Scientist: One arginine, on a helix, is the only charged side chain in this site on ThiS, a sulfur carrier protein from an uncultured Shewanella species. The binder is a nanobody, numbered sequentially along its chain.

The target sequence is: MMNENNILEKMIYFNDKAVNIQAQFTLMQLLKQQSIDPLSVALVVNQGVVPRSLWQTQVCQNEDRIDVFTVVAGG

The starting nanobody is: QVQLQESGGGLVQAGGSLRLSCKASGITFIPDIMTWYRQAPGKERELVALIASGGRTGTVDSVKGRFTISRDNVQNTVYLEMNNLKPEDTAVYYCNAVSDSSGGQYWGQGTQVTVSS

Backbone model:
């Protein structure tokens, strides 16, 4: 039983936590919202590693499971 | 053409160890991310561990502390060392390589791991 405002929002799971996002949010926009340096991570969407070249164009889908792994050395 | 070939699978008793290898051939670049996945009968494929070209790793909680991923960039080989194996680790294990710049992904054909109780 959703009102009209919820029909246009998507909900995704980011590191196992539910997050509401705008429709048409890309993976890059999600990283910016979460304050994550895109050069420091790998992204896994629905059990698949997503190449960095796709992050600016791949749109998050409702109920996507998105996991972030830190992949740069040092600290 | 890039080809990935897994080896090292087999039958092992619970509590035992196996070391999987995945050799990439026909490659002219170092893959940005190499990943081990597994698929048990009747289940969806799941990510197990990944390793970046710089050596940083990630593992899923169910195997953390028991499985270790590593890579040899000279030989273009990635390894999965599996210790304290349990029957629920039984699956076909697949190697995957990703190129960030080209968007290319490459898969091996898989190697069977069977853990007996």
């Amino acid at each position: 039983m959703m009102n009209e405002n919820n029909i246009l929002e998507k909900m995704i799971y980011f590191n196992d936590k539910a997050v509401n996002i705008q429709a048409q949010f890309t993976l890059m926009q999600l990283l910016k919202q979460q304050s994550i340096d895109p050069l420091s991570v790998a992204l896994v969407v629905n059990q698949g590693v997503v190449p960095r070249s796709l992050w600016q164009t791949q749109v998050c889908q409702n109920e996507d499971r998105i996991d972030v792994f830190t992949v740069v050395a040092g600290g | 053409q890039v080809q990935l070939q897994e080896s090292g699978g087999g039958l092992v008793q619970a509590g035992g160890s196996l070391r999987l290898s995945c050799k990439a051939s026909g490659i002219t670049f170092i893959p940005d991310i190499m990943t081990w996945y597994r698929q048990a009968p009747g289940k969806e494929r799941e990510l197990v561990a990944l390793i970046a070209s710089g050596g940083r790793t990630g593992t899923v909680d169910s195997v953390k502390g028991r499985f270790t991923i590593s890579r040899d960039n000279v030989q273009n080989t990635v390894y999965l060392e599996m210790n304290n194996l349990k029957p629920e680790d039984t699956a076909v294990y697949y190697c995957n390589a990703v190129s960030d710049s080209s968007g290319g992904q490459y898969w091996g054909q898989g190697t069977q791991v069977t853990v007996s109780s």

How do they meet?

Colleague: All the structures and binding effects here are predicted by a model, not observed in experiments. That arginine, the target's R52, forms a salt bridge with the binder's D100 in CDR3. The binder's I33, T35 and V98 gather around the target's V49, while CDR2 lies against the target's F69 and V71. From the binder's framework, Y37 hydrogen-bonds to the backbone of V49, and L47 contacts the target's V44 and Q47.

Scientist: Edits always refer to the binder, and each round is compared with the working design, the best so far. We begin with G58H in CDR2, where glycine only grazes the target's F69. What happens?

Colleague: A predicted gain, so H58 enters the working design. It packs against F69, probably supplying ring contact that glycine cannot. The binder's R56 also reaches the target's T70, and its Q105 trades a hydrogen bond to the target's V49 backbone for packing on P51.

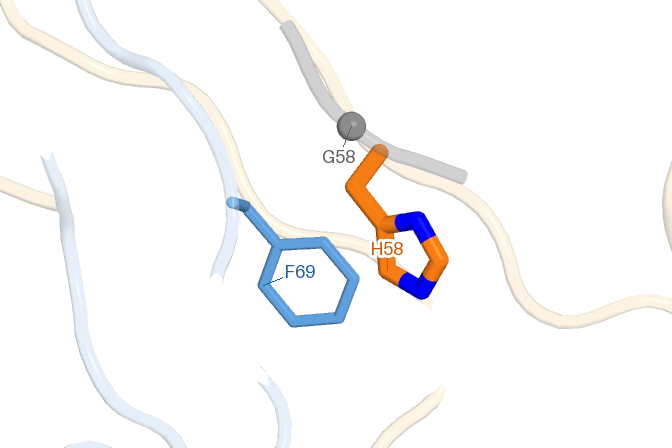
G58H beside the target's F69, with the old residue gray, the new side chain orange and target residues blue. Throughout, dashed lines are the polar contacts of just the one model drawn; the discussion ignores those that don't recur across predictions.

Scientist: Next is I33L+D100E+S101E. I33, in CDR1, rests on the target's V49. D100 pairs with R52 and hydrogen-bonds to the target's R52 and S53, and S101 brushes that serine.

Colleague: A large predicted loss, with no reliable placement of the binder. Glutamate keeps the charge, but its extra length may spoil the hydrogen-bond geometry. The other edits could also be responsible.

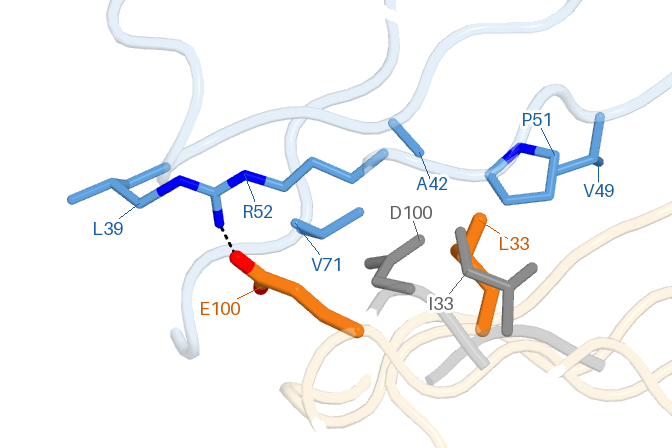
D100E and I33L, with target residues including A42, V49 and R52.

Scientist: What about S53A+S99Y+G103S? The binder's own S53, in CDR2, has no steady contact. In CDR3, S99 skims the target's P51, and G103's backbone hydrogen-bonds to the target's S53.

Colleague: That variant is less likely to bind, by the model. A53 stays out of contact and Y99 hardly meets P51, while S103 keeps the hydrogen bond and adds packing on the target's L54. These contacts don't explain the drop.

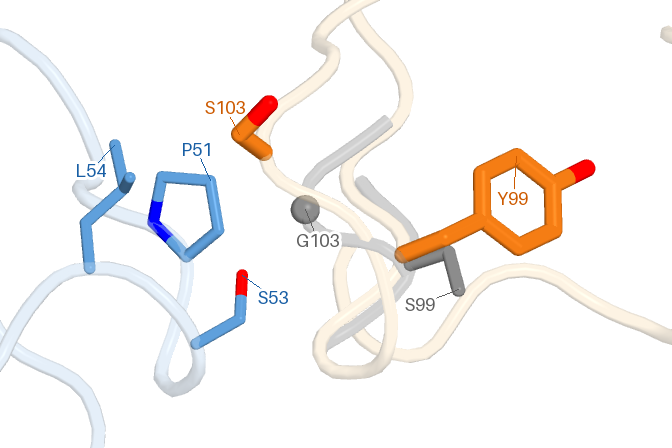
G103S and S99Y near the target's P51, S53 and L54.

Scientist: And D100F+S102F? D100 engages the target's R52 and S53, and S102 lightly touches that serine.

Colleague: Together they are expected to reduce affinity sharply, and the model finds no convincing complex. Phenylalanine cannot form the salt bridge, and the bulky rings may also crowd the helix.

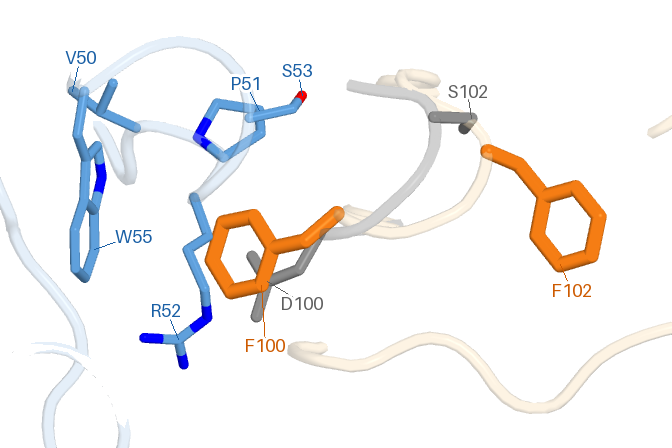
D100F and S102F laid onto the earlier design's pose, near the target's P51, R52 and S53.

Scientist: Then comes I33M+Q105S. I33 sits against the target's V49, and Q105, in CDR3, against P51.

Colleague: The predicted loss is large. M33 still meets V49, and the binder's Y37 picks up the target's Q47, but S105 has no lasting contact. Uncovering the proline may be costly, as may replacing compact isoleucine with flexible methionine.

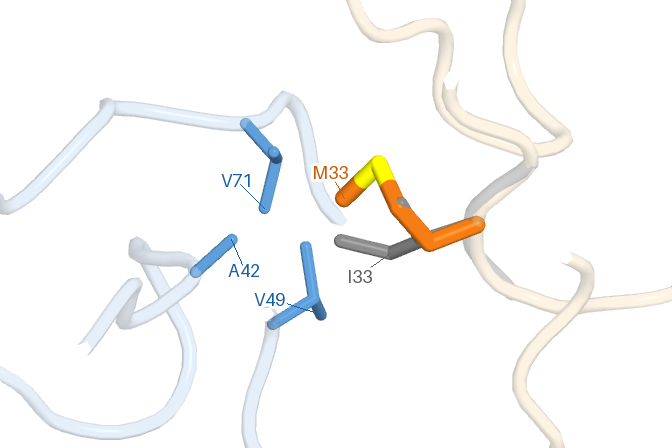
I33M beside the target's A42, V49 and V71.

Scientist: How does L50I fare? This CDR2 leucine packs against the target's F69.

Colleague: By the model, it is far less likely to bind. I50 still reaches F69, but the binder's Y37 loses the target's G48, and its Q105 loses P51. Isoleucine branches closer to the backbone, which may shift how the whole binder sits.

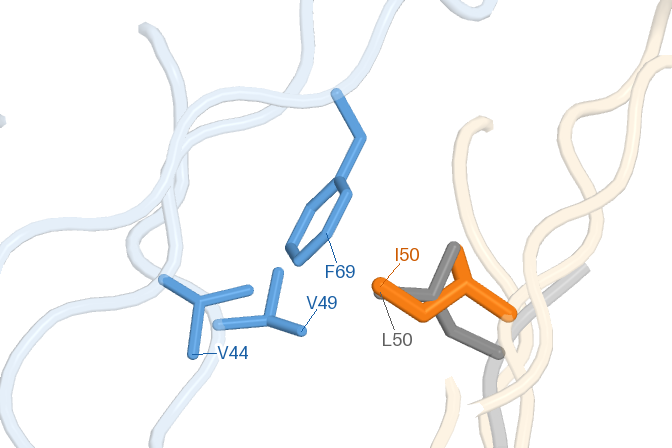
L50I with the target's V44, V49 and F69.

Scientist: Now G54S+R56S+S99V. G54, in CDR2, has no stable partner, R56 lies on the target's T70 and V71, and S99 just reaches P51.

Colleague: Predicted binding is about unchanged, so the working design stays. S54 hydrogen-bonds to the target backbone at V71, and S56 does so at V71 and V72, still packing on V71. V99 remains marginal. The new bonds may merely offset the lost T70 contact and the water they displace.

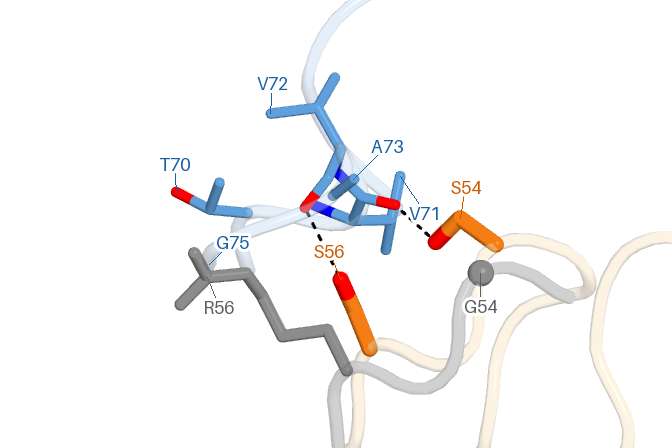
R56S and G54S along the target's T70, V71, V72 and A73.

Scientist: What does D100Y do alone? It replaces the aspartate that holds the target's R52 and S53.

Colleague: It brings a large predicted loss and leaves the binding arrangement uncertain. This edit isolates position 100. Tyrosine can hydrogen-bond, but it is bulky and uncharged, so the helix seems to favor a short acid.

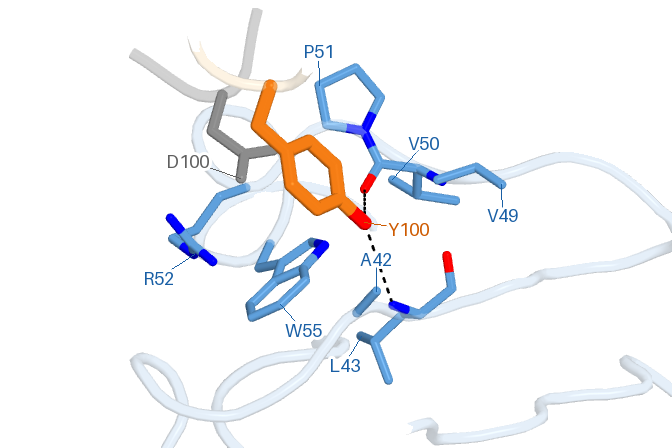
D100Y with target residues including V49, P51, R52 and W55.

Scientist: And G103I? The glycine contacts the target's S53 through a backbone hydrogen bond.

Colleague: It is expected to reduce affinity greatly, and no dependable pose emerges. Glycine permits backbone angles that other residues resist, so CDR3 may need that freedom, or simply the space.

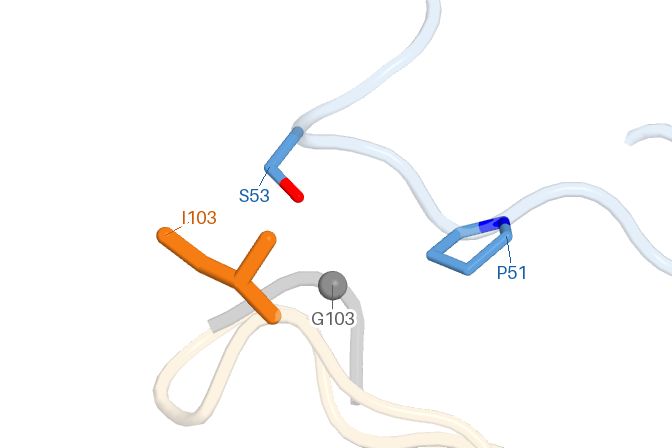
G103I laid onto the earlier design's pose, beside the target's P51 and S53.

Scientist: This round has S102N+G103R. S102 grazes the target's S53, and G103 hydrogen-bonds to it.

Colleague: The pair is much less likely to bind, by the model, which cannot settle on a placement. Losing the glycine could again be the cause, though the asparagine may contribute.

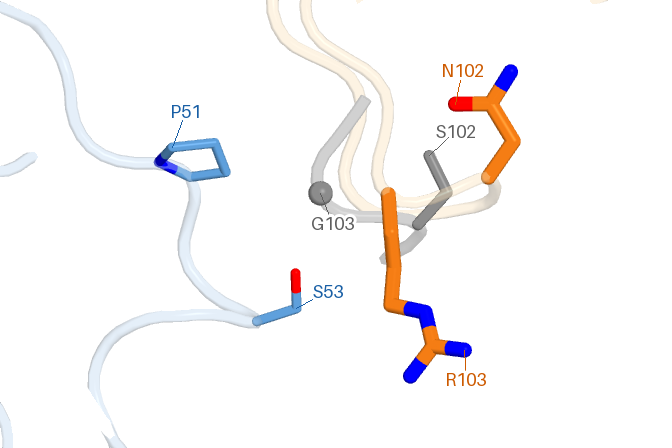
G103R and S102N laid onto the earlier design's pose, near the target's P51 and S53.

Scientist: Back in CDR2, we have S53I+R56V. The binder's S53 makes no regular contact, and R56 rests on the target's T70 and V71.

Colleague: These are expected to enhance affinity, and both join the working design. V56 packs on V71 and V72, while I53 stays off the target. A compact nonpolar side chain plausibly suits those valines better than a long charged one, but I53 might help indirectly.

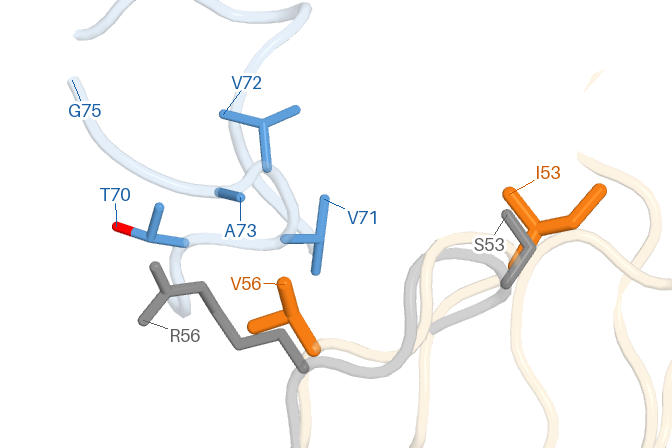
R56V and S53I near the target's T70, V71, V72 and A73.

Scientist: What about S102Q? That serine only brushes the target's S53.

Colleague: A predicted loss. Q102 makes no steady contact, and the binder's D100 loses its backbone hydrogen bonds to the target's S53. Position 102 therefore seems to help shape the loop that presents D100.

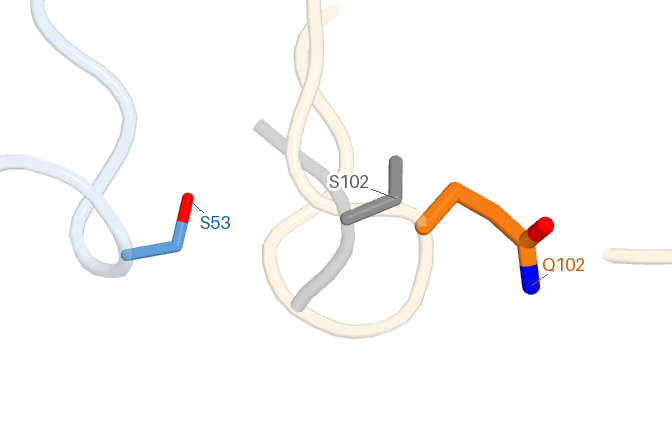
S102Q beside the target's S53.

Scientist: Next, I33V+V56H+S101Q. I33 now contacts the target's A42 and V49, V56 covers V71 and V72, and S101 skims the target's S53.

Colleague: Predicted affinity falls steeply. H56 keeps both valines and adds packing and a hydrogen bond to the target's T70, while Q101 stays peripheral. The shorter V33 keeps V49 but loses A42. That gap may outweigh the added contacts, though no edit is isolated.

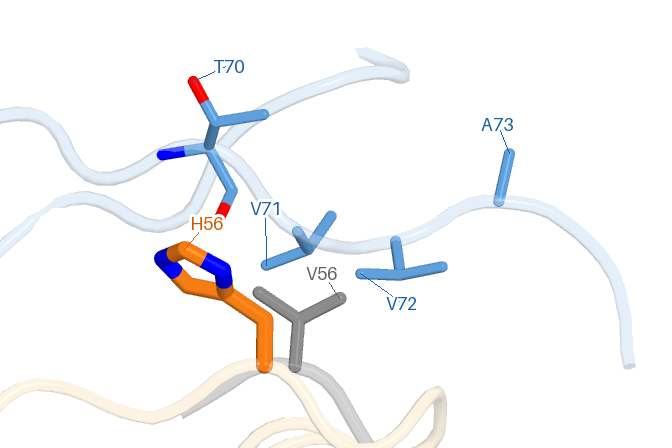
V56H against the target's T70, V71, V72 and A73.

Scientist: And L50A+D100A+S102D? L50 lies on the target's F69, D100 engages its R52 and S53, and S102 is at the edge of that serine.

Colleague: Another large predicted loss, without a trustworthy pose. The alanines strip away a hydrophobic side chain and the salt-bridging acid, and an aspartate at 102 apparently cannot compensate.

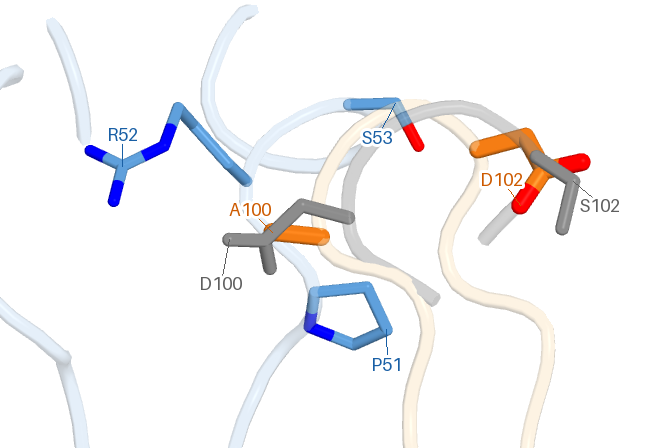
D100A and S102D laid onto the earlier design's pose, near the target's P51, R52 and S53.

Scientist: How about T57A+G104A+Q105I? Neither T57 in CDR2 nor G104 in CDR3 touches the target consistently, while Q105 packs on its P51.

Colleague: This variant is more likely to bind, by the model, and becomes the working design. I105 packs on P51, A104 grazes it, and A57 stays clear. The binder's Y37 gives up the target's G48 for packing and a hydrogen bond to Q47. Nonpolar cover probably suits the proline ring, although the credit belongs to the set.

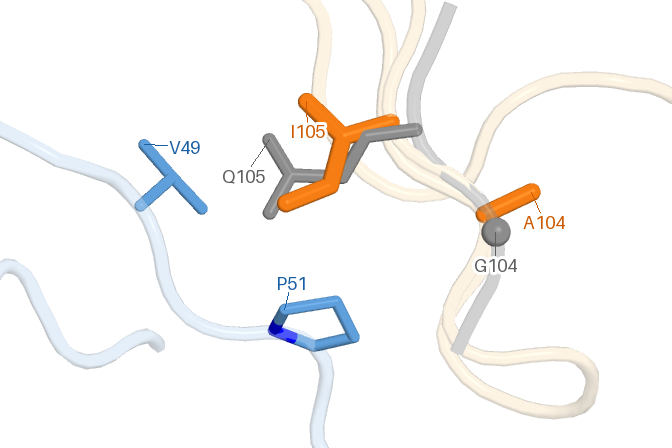
Q105I and G104A near the target's V49 and P51.

Scientist: Then A52T+G103Y. The binder's A52, in CDR2, sits against the target's V71, and G103 hydrogen-bonds to the target's S53.

Colleague: The model predicts a large loss. T52 still meets V71, and Y103 packs on the target's S53 and L54 but loses the hydrogen bond. The binder's H58 also loses a hydrogen bond to the target's T70 backbone. Either larger side chain could be pushing the binder out of position.

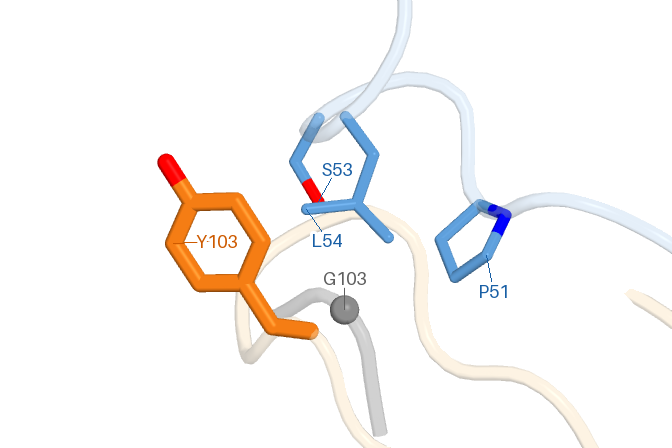
G103Y beside the target's P51, S53 and L54.

Scientist: Which design comes out best overall?

Colleague: The one carrying S53I+R56V+T57A+G58H+G104A+Q105I. Its interface is confidently modelled, and it is far more likely to bind than the start, by the model.

Its sequence is: QVQLQESGGGLVQAGGSLRLSCKASGITFIPDIMTWYRQAPGKERELVALIAIGGVAHTVDSVKGRFTISRDNVQNTVYLEMNNLKPEDTAVYYCNAVSDSSGAIYWGQGTQVTVSS

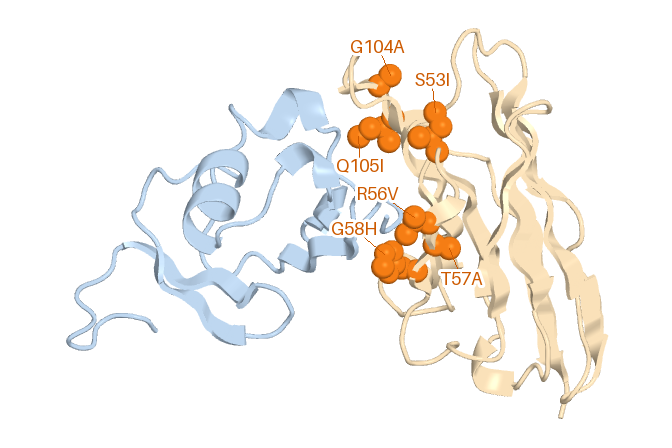
The whole final complex, with the target pale blue, the binder pale orange and side chains that differ from the start as orange spheres.

Scientist: So what does this target want from a binder?

Colleague: At the target's R52 and S53, the predictions favor a short acid, the binder's D100, supported by serine at 102 and glycine at 103. Every variant that replaces one of these fares worse, and each has a single edit to support it.

Elsewhere they favor closely fitted, mostly nonpolar side chains. The binder's L50 and H58 meet the target's F69, and single edits support both choices. With less certain individual credit, its I33 covers A42 and V49, its V98 and I105 cover P51, and its A52 and V56 lie along the V71 and V72 stretch. The binder's Y37 and L47 contact the target's Q47 but are never varied.

The predictions argue against bulk at binder positions 100, 102 and 103, and against assuming that similar hydrophobic residues are interchangeable at 50, or perhaps at 33. Extra contacts alone are a poor guide, especially when they come at the expense of the hydrogen bonds to the target's helix.